# Mutating a Nanobody Against an Exonuclease Domain

The target is a 3'-5' exonuclease domain-containing protein from leotiomyceta, and the binder is a nanobody.

Target sequence: MATVQNYSVVDTIPALSSLISSLNHLPTDPPSLFFDIEGIKLGRHGSISLMSLYVAPQSTTYIIDVHILSAEAFQVADTNNNSLKNILENADIPKVFFNIRNDSDALYSLYSISINGIIDIQLLELAT

Starting nanobody: QVQLVESGGGSVQAGGSLRLSCAASGVTYLIIRMGWFRQAPGKQREFVAAINVLFGYTYYADSVKGRFTITRDNAKNTMYLQMDSLKPEDTAVYYCNAEIVRRGVGLNEYWGQGTQVTVSS

Structure prediction before any mutation:
């Protein structure tokens, strides 16, 4: 079921910091970052287990293990003091989420992340 | 110019199979989701199946689960719908649908012209 040629599992702080450093200065038009979140009863009352991130300029999917990393997944900074939280909250960095409503609720309630710069692809969900 | 072209429709007896194809052309950046909808005479268009192109997840309407399989050719912008154990209730025009990100345009939804599937008793 994987549709990309490259993937990488991110389940350590050094791997996460390296990923974050690689996201600096990516193109914004068209968007470079595509997210999907997996979890148990995703929303206000569940948990996030995985965050999939496709980085289009790299043609690479990163599977960020939020179950292992927990809050560190969002708070760990690179050498320029950027973090996944900073990227998610930065309105100038466009991000595509496949199901933003549940993802936004989970990120805010579980990790205090207020996503900005969202491009939502819920058009097909209206048909289900 | 983005175009979605369906093929593989036709007539078949109940219990038979058909395979629909949808080829996307004019894609300058990324297809992020592709899917199938259908519309029977006098009814509203309804969701059949979809695939998340970037991550490979598939979704099915309850009425087709276990009978229909959506796949994608990794090397092409082509999606397939394998339809097995067909029933007269599956008779409809089947439409290919895609969500595509394009440079300078953004994220938009695109539709094919449709292909007729007819299942006779």
């Amino acid at each position: 079921m994987a549709t990309v040629q490259n993937y990488s599992v991110v389940d350590t702080i050094p791997a996460l910091s390296s990923l974050i450093s690689s996201l600096n200065h990516l193109p914004t038009d068209p968007p470079s970052l595509f997210f999907d979140i997996e979890g148990i009863k995703l929303g206000r009352h569940g948990s996030i287990s995985l965050m999939s991130l496709y980085v289009a300029p790299q043609s690479t999917t990163y599977i960020i293990d939020v179950h292992i990393l927990s809050a560190e997944a969002f708070q760990v900074a690179d050498t320029n003091n950027n973090s996944l939280k900073n990227i998610l909250e930065n309105a100038d960095i466009p991000k595509v989420f496949f199901n933003i409503r549940n993802d936004s609720d989970a990120l805010y309630s579980l990790y205090s992340i207020s996503i900005n710069g969202i491009i939502d692809i819920q058009l097909l969900e209206l048909a289900t | 110019q983005v175009q979605l072209v369906e093929s593989g429709g036709g007539s078949v007896q109940a219990g038979g199979s058909l395979r629909l194809s949808c080829a996307a052309s004019g894609v300058t950046y990324l297809i992020i989701r592709m899917g199938w909808f259908r519309q029977a005479p006098g009814k509203q268009r309804e969701f059949v199946a979809a695939i998340n192109v970037l991550f490979g997840y598939t979704y099915y309407a309850d009425s087709v689960k276990g009978r229909f399989t959506i796949t994608r050719d990794n090397a092409k912008n082509t999606m397939y719908l394998q339809m097995d154990s067909l029933k007269p209730e599956d008779t409809a025009v089947y439409y290919c649908n895609a969500e595509i990100v394009r440079r300078g345009v953004g994220l938009n939804e695109y539709w094919g012209q449709g292909t007729q599937v007819t299942v006779s008793s």

No binding has been measured here: the structures and the effects on binding are all computed predictions.

## CDR1 and CDR2 on the target's strands

The first mutation is Phe55Met, in CDR2. In terms of binding, Phe55Met is a predicted step backward from the parent, which at this point is the starting nanobody. In the parent, Phe55 sits among the target's Phe35, Asp36, Ser52, Leu53, Tyr54, Thr61 and Phe98. The mutant has no reliable modelled pose, so its contacts can't be compared. A plausible reason for the loss is that methionine, though nonpolar, has no aromatic ring to lay against the target's own aromatic residues. The parent stays as it was.

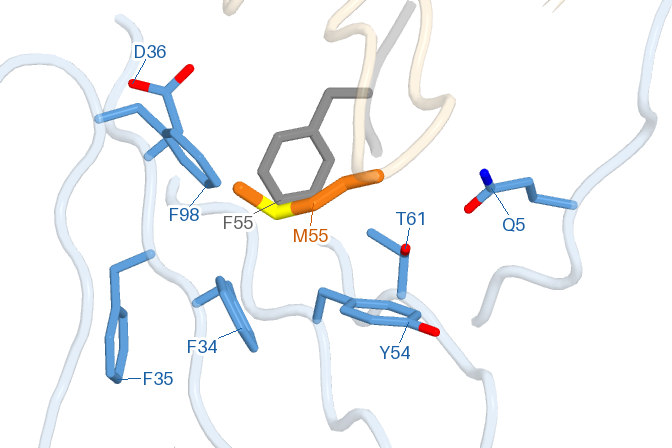
Close-up of Phe55Met, with the old side chain in gray, the new one in orange and target residues including Phe35, Asp36, Tyr54 and Phe98 in blue. Only one of the repeated predictions is pictured each time, with dashes for its possible hydrogen bonds; the text goes by what most predictions agree on, which may be fewer bonds.

The next mutant carries two changes, Tyr29Leu + Phe55His. Here's what the pair does to this binder: it lowers the predicted affinity. Tyr29, in CDR1, packs against the target's Pro30 and Ala56 in the parent, and its side chain hydrogen-bonds to the backbone of the target's Pro31. Leucine can't make that hydrogen bond, and histidine is smaller and more polar than the phenylalanine it replaces. Either change could hurt, but the two came together and the model is too uncertain to separate them. Neither is kept.

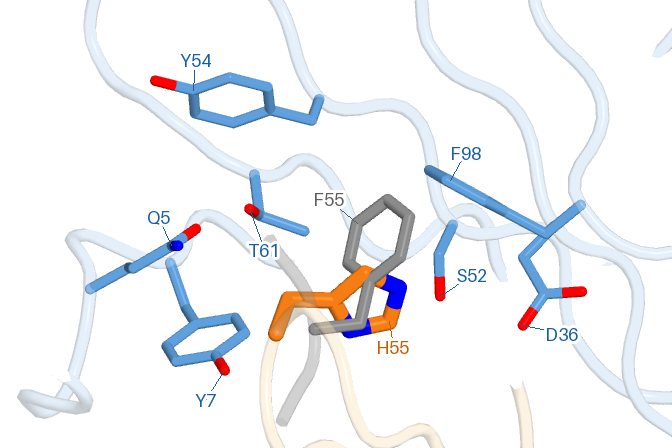
Close-up of Phe55His, with target residues including Asp36, Tyr54, Thr61 and Phe98.

Leu30Pro changes another CDR1 residue. Summary for Leu30Pro: a setback, by prediction. Leu30 packs on the target's Phe34 and Tyr54 in the parent, a greasy side chain against two aromatic ones. Proline is smaller and stiffens the backbone, which may disturb the loop as well as the contact. With no dependable pose for the mutant, that remains a guess. The starting nanobody is still the parent.

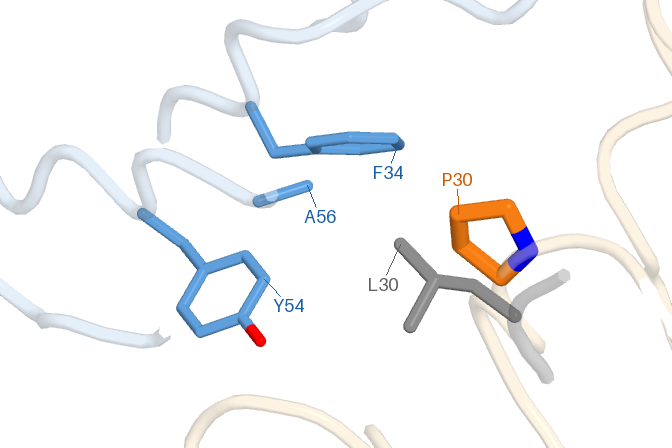
Close-up of Leu30Pro, with the mutant laid onto the parent's pose and the target's Phe34, Tyr54 and Ala56 drawn.

## The CDR2 rim and the end of CDR3

Now two mutations go in together, Leu54Ile + Glu109Arg. In terms of binding, the pair is a predicted improvement over the parent, and both changes carry forward. In CDR2, Ile54 keeps the contacts Leu54 had, with the target's Phe34, Tyr54 and Phe98. In CDR3, Glu109 packed on the target's Leu123, while Arg109 only grazes Leu126. The whole pose also shifts: Phe55 now reaches the target's Phe34, but Tyr29 loses its hydrogen bond to Pro31. With gains and losses mixed, the contacts don't say which mutation helps, or why.

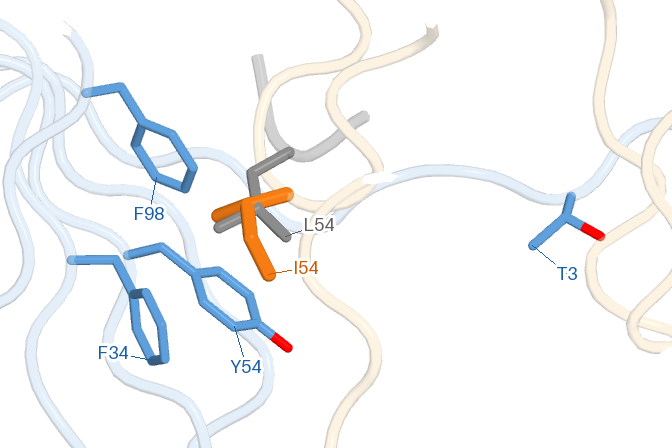
Close-up of Leu54Ile, with the target's Thr3, Phe34, Tyr54 and Phe98.

From this new parent comes Tyr57Glu + Tyr59Leu, both at CDR2. Here's what the pair does to this binder: it leaves the predicted affinity about the same. In the parent, Tyr57 packs on the target's Asp36 and hydrogen-bonds to it. Glu57 instead brings a negative charge close to the target's Asp36 and Glu38, which should be unfavorable. Leu59 still packs on the target's Leu123, as Tyr59 did. A cost at one position may be offset at the other, but the pair can't show that. The parent is unchanged.

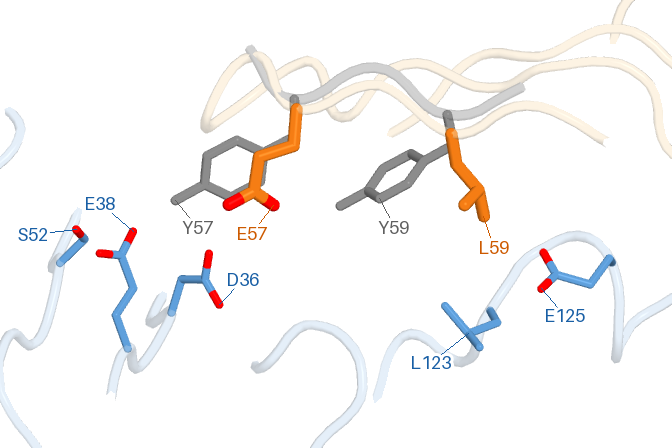
Close-up of Tyr57Glu and Tyr59Leu, with target residues including Asp36, Glu38 and Leu123.

Asn52Asp is a small change in CDR2. Summary for Asn52Asp: a predicted setback. Asn52 packs on the target's Phe98. Aspartate has nearly the same shape but adds a negative charge, and a charge is probably less comfortable beside an aromatic ring. The mutant's pose is too uncertain to check this. Asn52 stays.

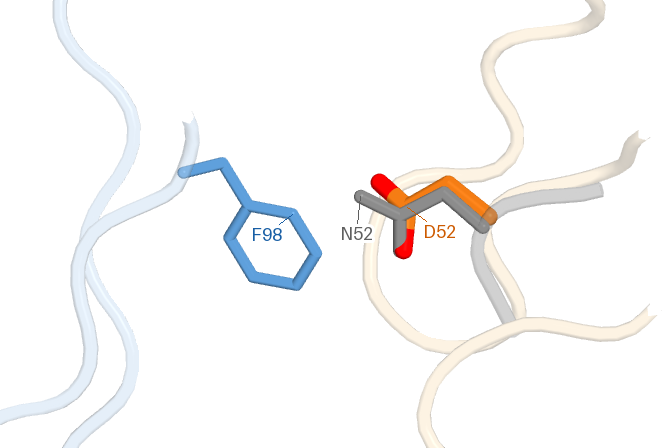
Close-up of Asn52Asp beside the target's Phe98.

## The CDR3 tip and CDR1

Arg103Lys swaps one positive side chain for another in CDR3. In terms of binding, Arg103Lys is predicted to be a large improvement over the parent, and it is carried forward. This is surprising at first, because Arg103 is busy: it packs on the target's Thr28, Asp29, Asp92 and Pro94 and hydrogen-bonds with several of them. Lys103 packs only on Asp29 and Pro30. Elsewhere, though, the pose shifts. Tyr29 regains its hydrogen bond to the backbone of the target's Pro31, and Arg33 gains one to the backbone of Phe98. The gain may come from this resettling while a positive charge stays near Asp29.

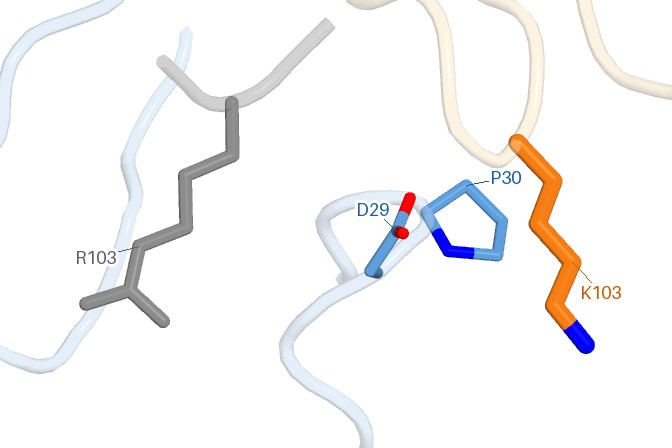
Close-up of Arg103Lys, with the old binder laid onto the new pose and the target's Asp29 and Pro30 drawn.

Tyr29Glu returns to CDR1. Here's what Tyr29Glu does to this binder: it lowers the predicted affinity by a large margin. Tyr29 packs on the target's Pro30 and Ala56 and hydrogen-bonds to the backbone of Pro31, whereas Glu29 has no steady contact with the target. A charged side chain is likely a poor substitute for an aromatic ring on these nonpolar neighbors. Arg33 also loses its hydrogen bond to Phe98. Tyr29 is retained.

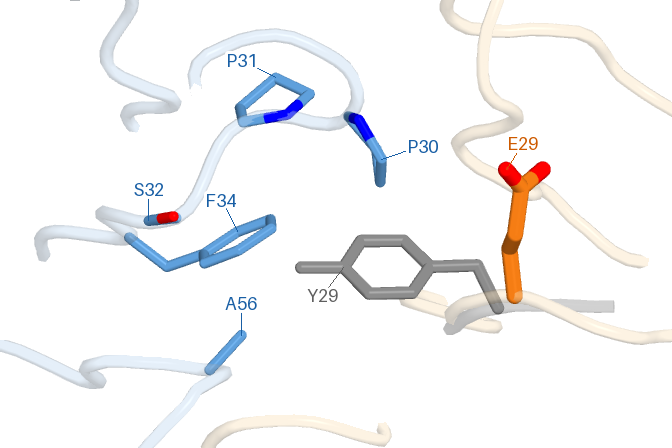
Close-up of Tyr29Glu, with target residues including Pro30, Pro31 and Ala56.

## Around the edges of CDR2 and CDR3

Tyr59His is next, in CDR2. Summary for Tyr59His: a large setback, by prediction. Yet in the current parent Tyr59 has no steady contact with the target, and neither does His59. The visible losses are in CDR3, where Glu99 no longer packs on the target's Ile121 and Leu107 no longer packs on Asp120. Those contacts don't explain why a change at residue 59 should cost so much. The parent stays the same.

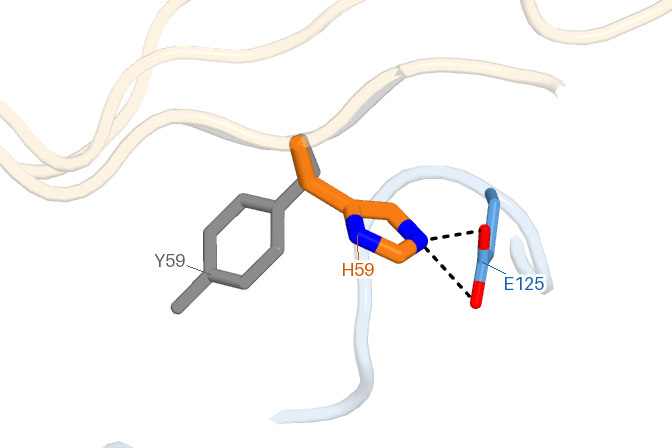
Close-up of Tyr59His, with the old binder laid onto the new pose and the target's Glu125 drawn.

Leu107Arg puts a long, charged side chain in CDR3. In terms of binding, Leu107Arg is predicted to be a long step backward from the parent. Leu107 packs on the target's Asp120 and Ile121, but Arg107 settles on nothing. Arginine could in principle suit Asp120, so the likelier problem is the loss of a compact nonpolar side chain beside Ile121. The pose shifts too, and the hydrogen bonds from Tyr29 and Arg33 disappear. Leu107 remains.

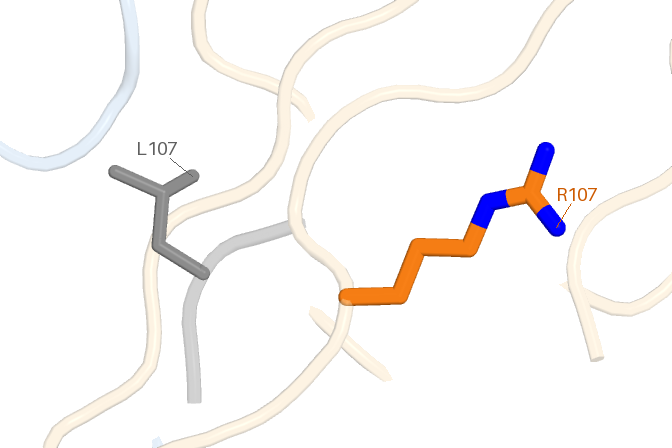
Close-up of Leu107Arg, with the old binder laid onto the new pose and no target residue close enough to be drawn.

Phe55Trp tries a larger aromatic residue in CDR2. Here's what Phe55Trp does to this binder: it keeps the predicted affinity about the same. Trp55 holds on to most of Phe55's neighbors, including the target's Phe35, Asp36, Tyr54 and Phe98, while adding Tyr7 and a hydrogen bond to Thr61. It gives up Phe34 and Leu53, and Leu107 loses Asp120. The new contacts may simply balance the lost ones. Phe55 stays in the parent.

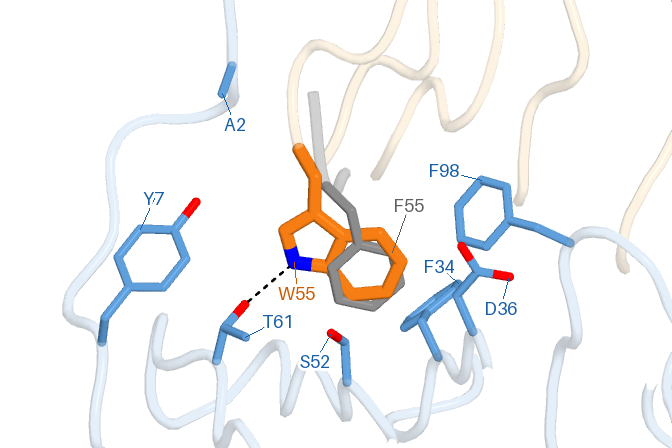
Close-up of Phe55Trp, with target residues including Tyr7, Asp36, Thr61 and Phe98.

Tyr29Asp gives CDR1 a shorter acid. Summary for Tyr29Asp: a large predicted setback. As with glutamate, the new side chain has no steady contact with the target, so the packing on Pro30 and Ala56 and the hydrogen bond to Pro31 are gone. Arg33 again loses its hydrogen bond to Phe98. The result fits the idea that an acid cannot replace tyrosine's ring here. The parent is unchanged.

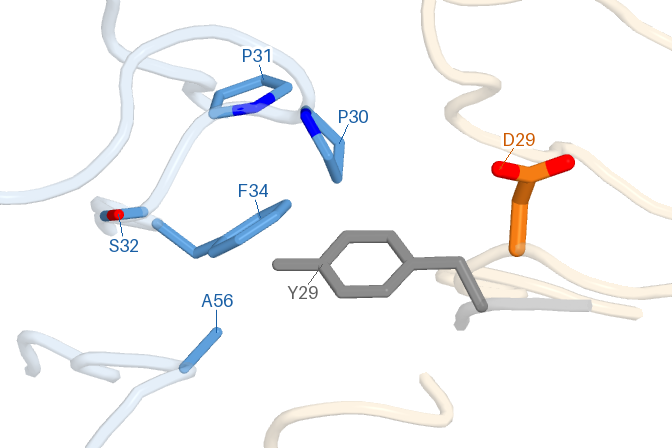
Close-up of Tyr29Asp, with target residues including Pro30, Pro31 and Ala56.

Arg109Tyr revisits the end of CDR3. In terms of binding, Arg109Tyr is a predicted step backward from the parent. Arg109 makes only light contact with the target's Ile121 and Glu125, and Tyr109 makes none that lasts. Losing a positive charge near Glu125 may be part of the cost. Arg109 is kept.

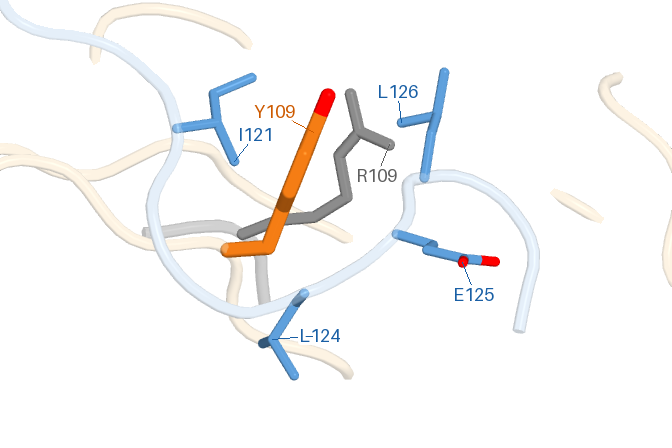
Close-up of Arg109Tyr, with the target's Ile121, Leu124, Glu125 and Leu126.

Tyr57Ser trims a CDR2 side chain. Here's what Tyr57Ser does to this binder: it raises the predicted affinity, and serine joins the parent. Tyr57 hydrogen-bonds to the target's Glu38, while the much smaller Ser57 has no steady contact. On contacts alone this looks like a loss, so they don't explain the gain.

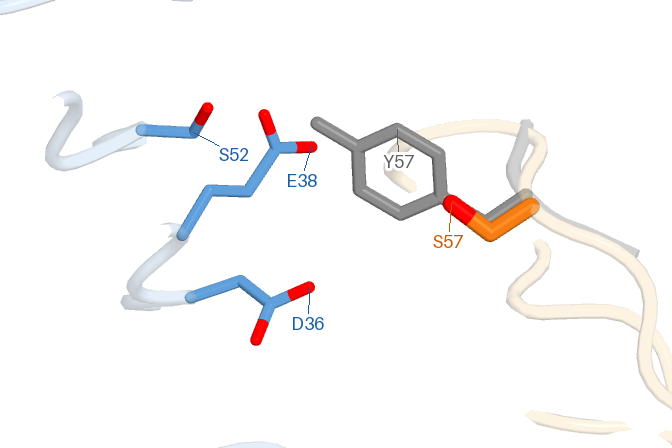
Close-up of Tyr57Ser, with the target's Asp36, Glu38 and Ser52.

## CDR1 once more

Arg33Ile makes a CDR1 residue nonpolar. Summary for Arg33Ile: a setback, by prediction. Arg33's side chain hydrogen-bonds to the backbone of the target's Phe98. Ile33 can't do that, and packs on Ile121 and Leu123 instead. The new greasy contacts apparently don't make up for the lost hydrogen bond. Arg33 stays.

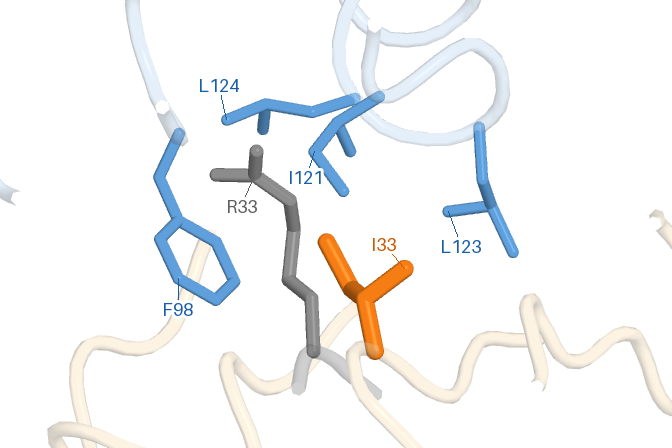
Close-up of Arg33Ile, with the target's Phe98, Ile121, Leu123 and Leu124.

Leu30Ile is a gentle change in CDR1. In terms of binding, Leu30Ile is predicted to be neither a gain nor a loss relative to the parent. Both side chains pack on the target's Phe34, as expected for two nonpolar residues of equal size. Leu30 remains.

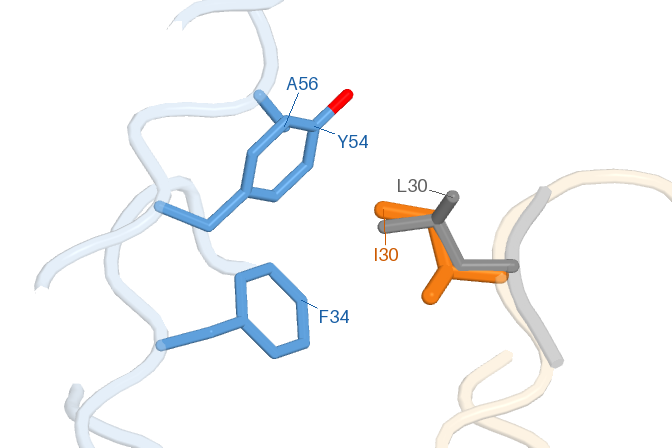
Close-up of Leu30Ile, with the target's Phe34, Tyr54 and Ala56.

The best design overall is therefore the parent that came out of Tyr57Ser. It carries Leu54Ile, Glu109Arg, Arg103Lys and Tyr57Ser, and its predicted binding is far better than the starting nanobody's.

Final nanobody: QVQLVESGGGSVQAGGSLRLSCAASGVTYLIIRMGWFRQAPGKQREFVAAINVIFGSTYYADSVKGRFTITRDNAKNTMYLQMDSLKPEDTAVYYCNAEIVRKGVGLNRYWGQGTQVTVSS

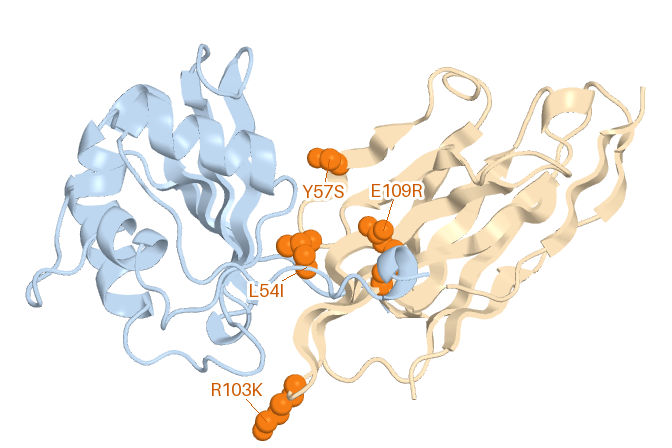
The whole final complex, with the target in pale blue, the binder in pale orange and the side chains that differ from the start as orange spheres.

## What this target wants from a binder

The predictions favor a large, nonpolar aromatic side chain at binder position 55, surrounded by the target's Phe35, Asp36, Tyr54 and Phe98. Phenylalanine and tryptophan do about equally well, and methionine does worse. Position 29 favors tyrosine, which combines packing on Pro30 and Ala56 with a hydrogen bond to Pro31's backbone; acids there are predicted to be very costly. Position 30 accepts leucine or isoleucine against Phe34, but not proline.

Arg33 is best kept for its hydrogen bond to Phe98's backbone, Asn52 is best left uncharged, and Leu107 should stay nonpolar beside Ile121. At position 103, near Asp29, lysine is favored over arginine. At position 109, arginine is favored over tyrosine, but its advantage over the original glutamate is unproven, because that change arrived together with Leu54Ile.

Two positions call for caution. Serine beats tyrosine at 57 despite making fewer contacts, and histidine at 59 is predicted to do great harm that the contacts don't explain. Counting contacts is a useful guide to this interface, but not a sufficient one.